User: My target is a tetratricopeptide repeat protein from Cyanobacteriota. Where does my nanobody sit on it?

Target: MSQIQEKHTTAMDLAEAGFTAKLQGNLEQASQLIREAFENEQAAAELIAHQLDAEPSRSILHRSAATLAVDCGEFKAAERLIATALSGNPPEQIAEELKDLFIKINLRPYLERNGINIDNEKINALILKSK

Starting nanobody: QVQLVESGGGLVQTGDSLRLSCAASGRTFSIFYMGWFRQAPGKERELVAAIRLDSGRTYYADFAKGRFTISRDNAKNMLYLRMSSLKPEDTAVYYCAALGHFGYGVDPDNYTYWGQGTQVTVSS

Backbone model:
Amino acid sequence: MSQIQEKHTTAMDLAEAGFTAKLQGNLEQASQLIREAFENEQAAAELIAHQLDAEPSRSILHRSAATLAVDCGEFKAAERLIATALSGNPPEQIAEELKDLFIKINLRPYLERNGINIDNEKINALILKSK
Amino acid sequence: QVQLVESGGGLVQTGDSLRLSCAASGRTFSIFYMGWFRQAPGKERELVAAIRLDSGRTYYADFAKGRFTISRDNAKNMLYLRMSSLKPEDTAVYYCAALGHFGYGVDPDNYTYWGQGTQVTVSS
């Protein structure tokens, strides 16, 4: 099993445990496990980052790591992962998912910086429907 | 977008075996989990079995352990459920489902893509 696959499998195990803990109401444990999952998936993405021909795996790992980064509030890491993936050759569907995720994390701050006051419920509904 | 189509349901007798199939098509390369769920009349949808695509690790509901086997053919994008020693309580609509993100693969609320279901009826 490759080092990339080992990191991804570890991230799967940790995320599974984290979401289980969340369902059980153990929110602190869930947060810790999901952060550890993020760290492992990020490591897998970093190991594959320079293998521009390793699609779709390269883009899948970056997307899933970026999604976990957002779950952990690690928005700078999420942006870096998205940018790294988009600078390569992502399959169209994954490229769309990465762009949607970028919009999800940046739309509200952008509107606020520009003095545009939009209902938070409308913004969240729009983001969910676009998925 | 992922499309899932189940087949193989039908009317069988107690003790019979049956194999359900699920054909996956569309943008299937990013699926993390696939699973079989069932819903009997008046009951909530429940896990039967799930499989993680990264490792092939499997999960079974207690009622399924020892009687049901989940398996996958990656080359054909097919998911299977072999059911043996069927009982009247196994009567339900069986659904194929797929999850393309990190999540809890035994929880039906985590699953994004669903088939239309196939009826399995087990008579006494």
């Amino acid at each position: 099993m490759s080092q990339i696959q080992e990191k991804h499998t570890t991230a799967m195990d940790l995320a599974e445990a984290g979401f289980t803990a969340k369902l059980q109401g153990n929110l602190e444990q869930a947060s810790q496990l999901i952060r550890e999952a993020f760290e492992n998936e990020q490591a897998a993405a970093e190991l594959i980052a320079h293998q521009l021909d390793a699609e779709p795996s390269r883009s899948i790992l970056h997307r899933s790591a970026a999604t976990l980064a957002v779950d952990c509030g690690e928005f700078k890491a999420a942006e870096r992962l998205i940018a790294t993936a988009l600078s390569g050759n992502p399959p169209e569907q994954i490229a769309e998912e990465l762009k949607d995720l970028f919009i999800k994390i940046n739309l509200r701050p952008y509107l606020e910086r520009n003095g545009i006051n939009i209902d938070n419920e409308k913004i969240n509904a729009l983001i969910l429907k676009s998925k | 977008q992922v499309q899932l189509v189940e087949s193989g349901g039908g009317l069988v007798q107690t003790g019979d075996s049956l194999r359900l199939s699920c054909a996956a098509s569309g943008r299937t390369f990013s699926i993390f989990y696939m699973g079989w769920f069932r819903q009997a009349p008046g009951k909530e949808r429940e896990l039967v079995a799930a499989i993680r695509l990264d490792s092939g690790r499997t999960y079974y509901a207690d009622f399924a352990k020892g009687r049901f086997t989940i398996s996958r053919d990656n080359a054909k994008n097919m998911l299977y459920l072999r059911m043996s020693s069927l009982k009247p309580e196994d009567t339900a609509v069986y659904y194929c489902a797929a999850l393309g993100h990190f999540g809890y693969g035994v929880d039906p609320d985590n699953y994004t893509y669903w088939g239309q279901g196939t009826q399995v009826t087990v008579s006494s």

Model: On a mostly helical surface. Numbering each chain sequentially, the target offers a hydrophobic patch around Met12, Ile60 and Leu68, bordered by charged residues including Asp13, Glu16, Arg63 and Asp71. All structures and outcomes here are computed predictions, not laboratory measurements.

User: What does Arg27→Lys/Gly103→Asn do to the nanobody?

Model: Arg27 in CDR1 rests against target Gln93, while Gly103 in CDR3 grazes target Glu16 and Phe19. The mutant is predicted to bind more weakly. Lys27 still meets Gln93 and Asn103 brushes Phe19, so the contacts offer no clear explanation.

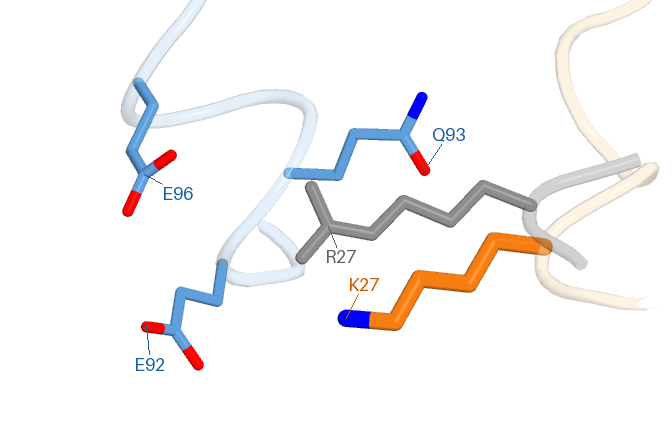
Arg27→Lys, with the old side chain gray, the new one orange, and target Glu92, Gln93 and Glu96 blue. Each close-up shows one of several predicted models, with close polar atoms joined by dashes; a bond that most other predictions lack is treated as absent in the text.

User: And Arg52→Asn/Asp54→Gly?

Model: Both CDR2 residues touch target Met12. Arg52 also forms salt bridges with target Asp13 and Glu16, and Asp54 hydrogen-bonds to target Thr9. The modelled interface deteriorates sharply, leaving no reliable placement. Losing those polar links could explain it, though the mutations' effects cannot be separated.

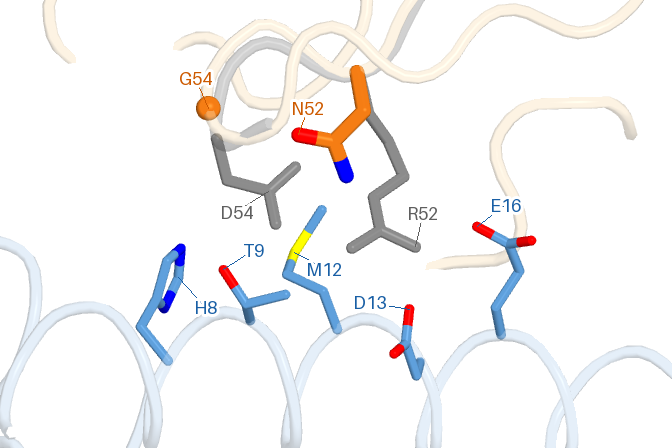
Arg52→Asn/Asp54→Gly overlaid on the earlier pose, near target Thr9, Asp13 and Glu16.

User: What about Arg52→Asp/Gly103→Asn?

Model: Arg52 pairs with the target's acids, and Gly103 skims its Glu16 and Phe19. This mutant is predicted to bind far worse, and its pose is uncertain. Aspartate would probably repel those acids, although Asn103 may contribute.

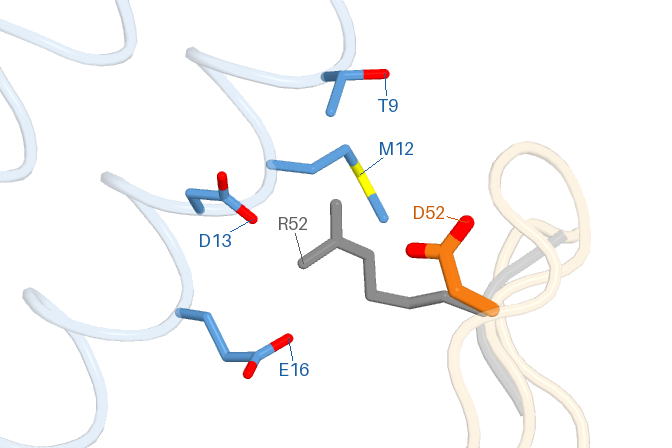
Arg52→Asp overlaid on the earlier pose, near target Asp13 and Glu16.

User: Phe32→Glu?

Model: Phe32 in CDR1 lies against target His8, Met12 and Ser64. Predicted binding is much weaker, with no dependable pose. The likely cost is putting a charge where an aromatic ring covers nonpolar surface.

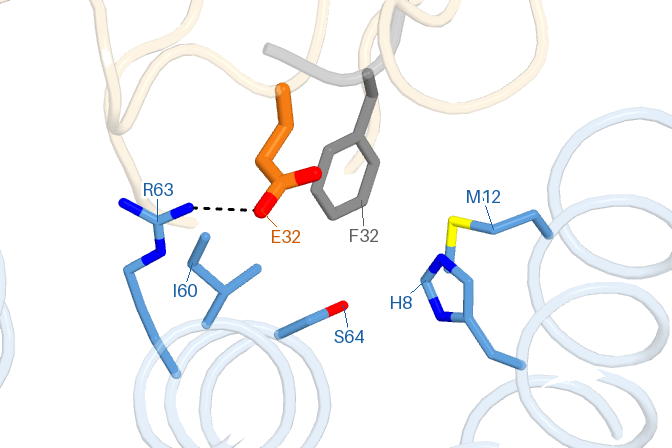
Phe32→Glu among target His8, Met12 and Ser64.

User: How does Gly105→Phe fare?

Model: Gly105 in CDR3 has no consistent contact with the target. The modelled interface improves, making this mutant the working design. Phe105 lies against target Glu16, plausibly adding buried surface, although binder Tyr104 loses contact with target Thr20.

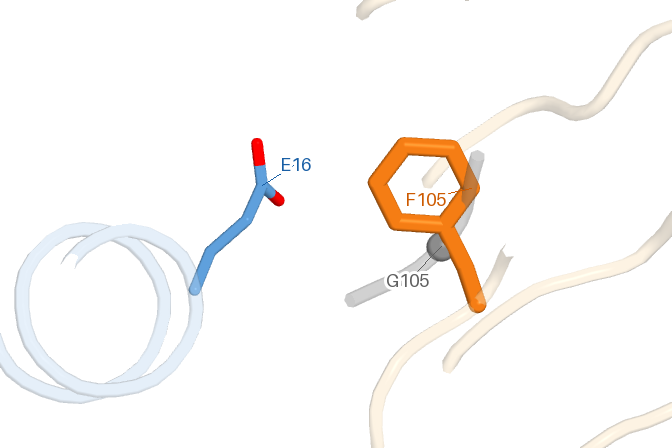
Gly105→Phe beside target Glu16.

User: What about Asp54→Glu?

Model: Asp54 hydrogen-bonds to target Thr9 and touches Met12. Predicted binding is essentially unchanged, so the working design keeps aspartate. Glu54 preserves the hydrogen bond and leans on target His8, which binder Phe32 releases, apparently an even trade.

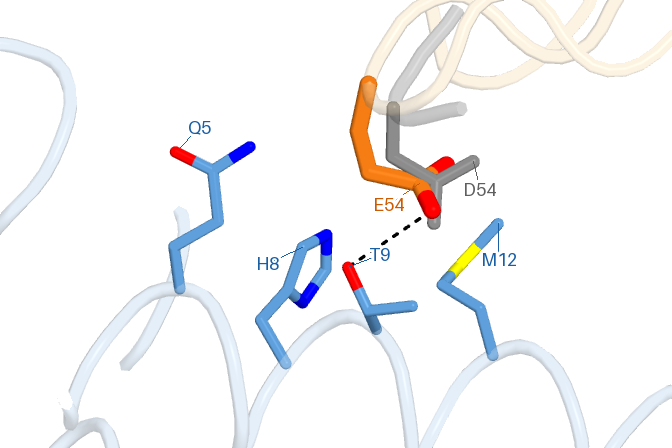
Asp54→Glu near target His8, Thr9 and Met12.

User: And Tyr59→Arg/Tyr104→Thr?

Model: Tyr59 in CDR2 touches and hydrogen-bonds to target Glu16; Tyr104 in CDR3 covers target Phe19 and Leu23. The mutant is predicted to bind worse. Arg59 makes a salt bridge with Glu16, but Thr104 reaches only Leu23. Lost aromatic packing at either position may outweigh the new charge pair.

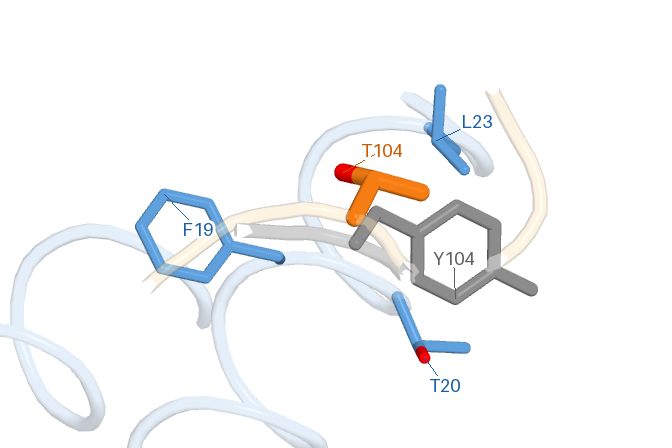
Tyr104→Thr beside target Phe19 and Leu23.

User: Arg57→His/Tyr104→Met?

Model: Arg57 in CDR2 forms a salt bridge with target Asp13, and Tyr104 rests on target Phe19 and Leu23. The modelled interface deteriorates greatly. Met104 keeps both partners, but His57 only grazes target Glu16, and binder Asp54 and Tyr59 lose their hydrogen bonds. That suggests a disrupted CDR2 network, without isolating either mutation.

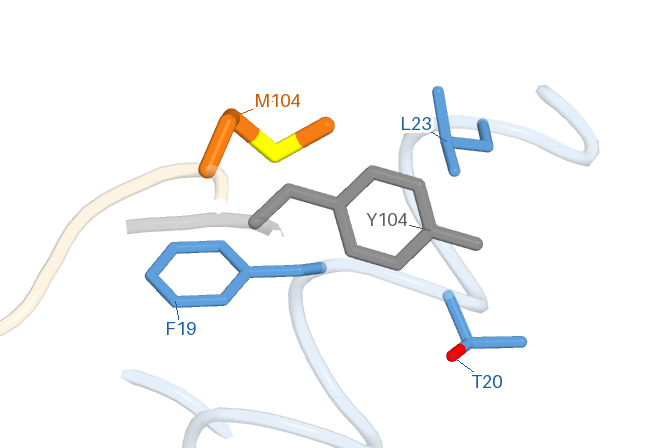
Tyr104→Met beside target Phe19 and Leu23.

User: What happens with His101→Ile/Gly103→Val?

Model: In CDR3, His101 has no steady partner and Gly103 just reaches target Phe19. This mutant is predicted to bind much more weakly. Both new side chains touch target Thr67, and Ile101 also meets target Arg63. However, binder Asp54 loses its bond to target Thr9 and binder Phe105 leaves target Glu16, so the added bulk may displace useful contacts.

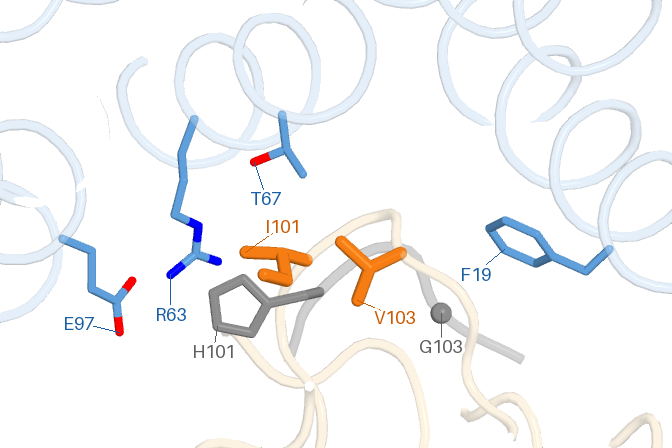
His101→Ile/Gly103→Val near target Phe19, Arg63 and Thr67.

User: And Phe102→Ile?

Model: Phe102 in CDR3 nestles among target Ala11, Met12, Ala15, Phe19, Glu41, Ser64 and Leu68. Predicted binding weakens. Ile102 retains only Met12, Glu41 and Leu68, probably filling the pocket less fully, and binder Asp54 loses its hydrogen bond.

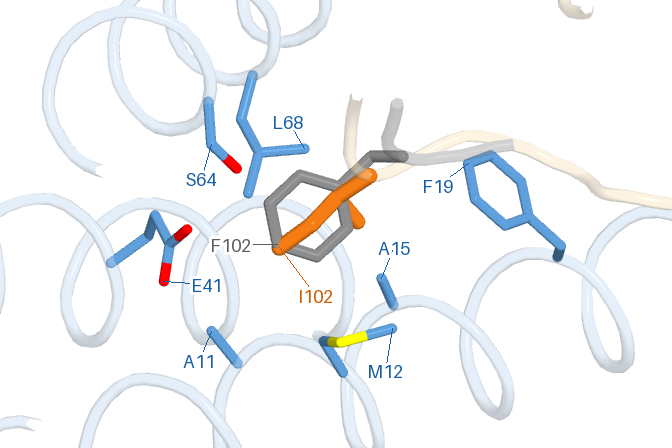
Phe102→Ile among target Met12, Ala15, Glu41 and Leu68.

User: What about Phe102→Ile/Gly103→Arg?

Model: Phe102 occupies that pocket, while Gly103 brushes target Phe19. The mutant is predicted to bind more tightly and becomes the working design. Ile102 makes the same reduced contacts, but Arg103 forms a salt bridge with target Asp71. Since isoleucine alone is unfavorable, the gain points to arginine, probably through that charge pair.

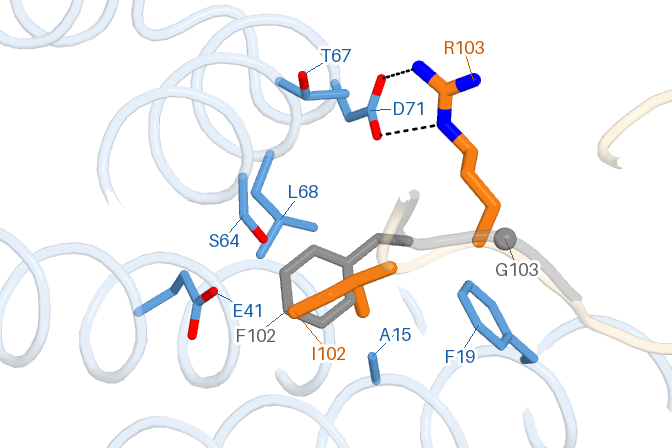
Phe102→Ile/Gly103→Arg near target Glu41, Leu68 and Asp71.

User: Arg27→Leu/Arg52→Tyr?

Model: Arg27 now skims target Pro91, Glu92 and Gln93; Arg52 holds target Met12, Asp13 and Glu16. Predicted binding is far worse, and no convincing pose emerges. Tyrosine cannot replace the salt bridges, a plausible cause, though Leu27's share is unknown.

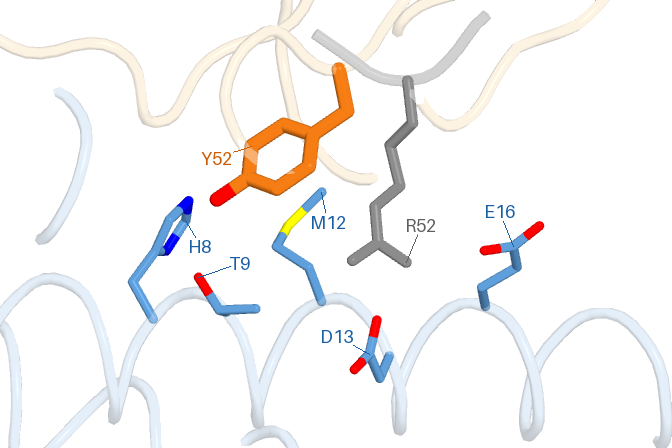
Arg52→Tyr near target Met12, Asp13 and Glu16.

User: How about Tyr104→Glu/Phe105→Tyr?

Model: Tyr104 contacts target Phe19 and Leu23, and Phe105 contacts target Glu16. The modelled interface holds about level, so the working design stays. Glu104 keeps Phe19, while Tyr105 only grazes Glu16. Why the thinner contacts cost so little is unclear.

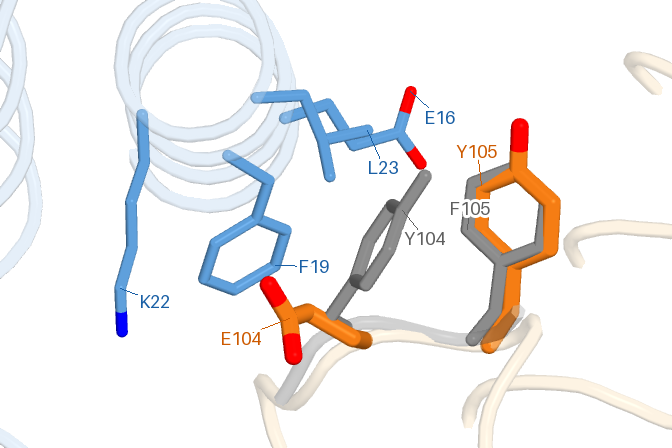
Tyr104→Glu/Phe105→Tyr beside target Glu16, Phe19 and Leu23.

User: What does Arg52→Lys do?

Model: Arg52 bridges target Asp13 and Glu16 while lying against Met12. The mutant is predicted to bind far more weakly. The pose shifts, Lys52 touches Glu16 without either salt bridge, and binder Phe32 and Tyr33 lose some packing. Positive charge alone seems insufficient; arginine's reach and broad, hydrogen-bonding tip probably matter.

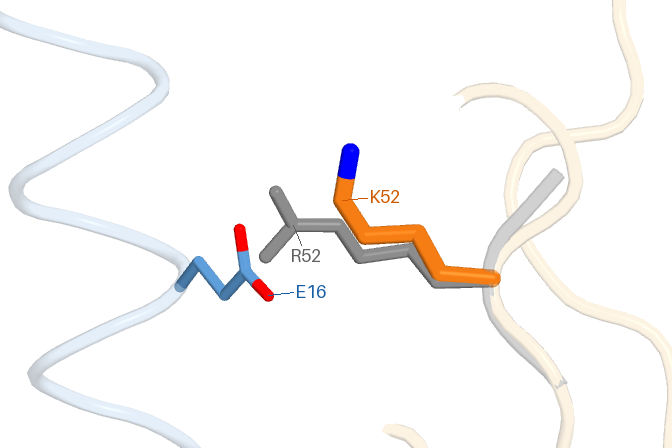
Arg52→Lys near target Glu16, with the old binder overlaid on the new pose.

User: And Arg52→Gln/Tyr113→Phe?

Model: Arg52 engages the same target acids, and Tyr113 in CDR3 hydrogen-bonds to target Gln93. The modelled interface deteriorates severely, with no trustworthy placement. Removing the arginine's charge and the tyrosine's hydroxyl could both contribute.

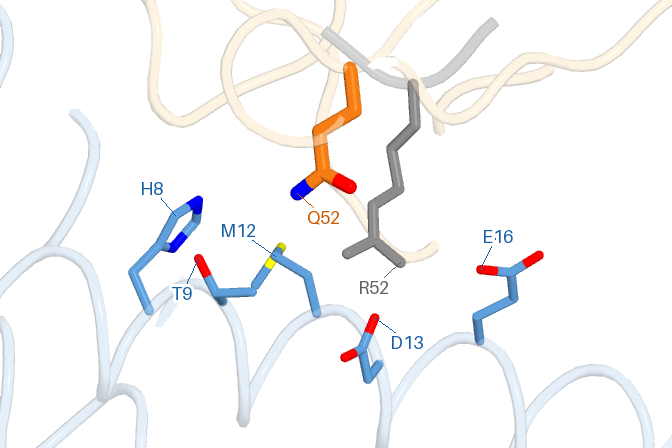
Arg52→Gln near target Met12, Asp13 and Glu16.

User: What about Asp54→Glu/Gly100→Gln?

Model: Asp54 contacts target Thr9 and Met12, while Gly100 in CDR3 hydrogen-bonds through its backbone to target Arg63. This mutant is predicted to bind better and becomes the working design. Glu54 keeps the Thr9 bond. Gln100 lies along Arg63 and hydrogen-bonds to both it and target Glu97, and binder His101 gains contact with target Thr67. Gln100 is the likelier cause, since Asp54→Glu alone changes little in an earlier background.

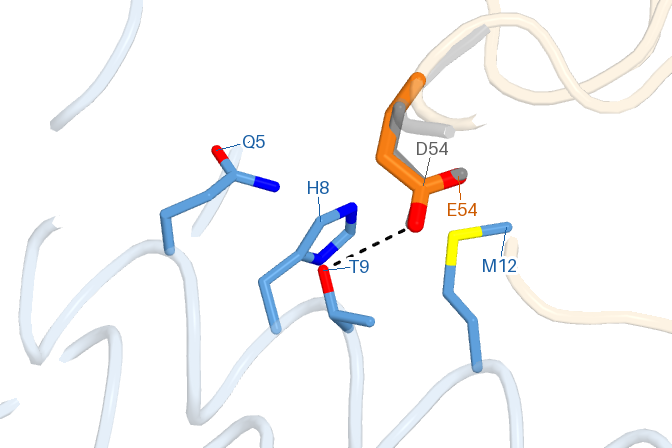
Asp54→Glu beside target His8, Thr9 and Met12.

User: Which design comes out best overall?

Model: The one carrying Asp54→Glu/Gly100→Gln/Phe102→Ile/Gly103→Arg/Gly105→Phe. It is predicted to bind far more tightly than the starting nanobody, with a confidently modelled interface.

Its sequence: QVQLVESGGGLVQTGDSLRLSCAASGRTFSIFYMGWFRQAPGKERELVAAIRLESGRTYYADFAKGRFTISRDNAKNMLYLRMSSLKPEDTAVYYCAALQHIRYFVDPDNYTYWGQGTQVTVSS

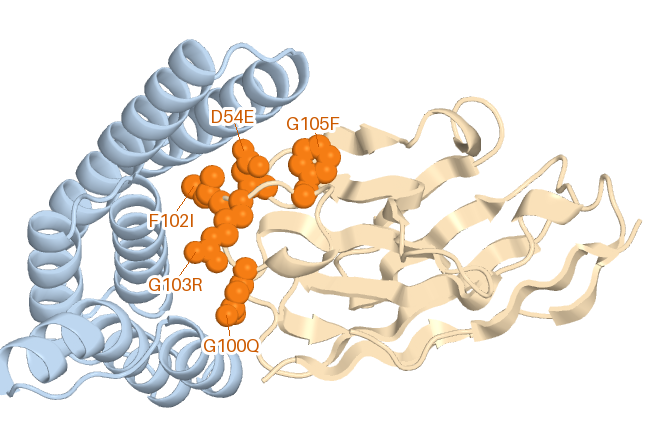
The whole final complex, with the target pale blue, the binder pale orange and the mutated side chains as orange spheres.

User: So what does this target want from a binder?

Model: The predictions favor arginines at binder positions 52 and 57 facing target Asp13 and Glu16, supported by hydrogen bonds from binder Tyr33 and Tyr59. They favor an aromatic Phe32 and a hydrophobic residue at 102 against the patch around target Met12. Either acid at binder position 54 can bond to target Thr9.

The modelled gains come where CDR3 glycines give way to side chains with suitable partners: glutamine at 100 for target Arg63 and Glu97, arginine at 103 for target Asp71, and phenylalanine at 105 against target Glu16.

The predictions discourage replacing binder Arg52, even with lysine, putting an acid at 32, shrinking Phe102 to isoleucine by itself, or combining branched hydrophobic residues at 101 and 103.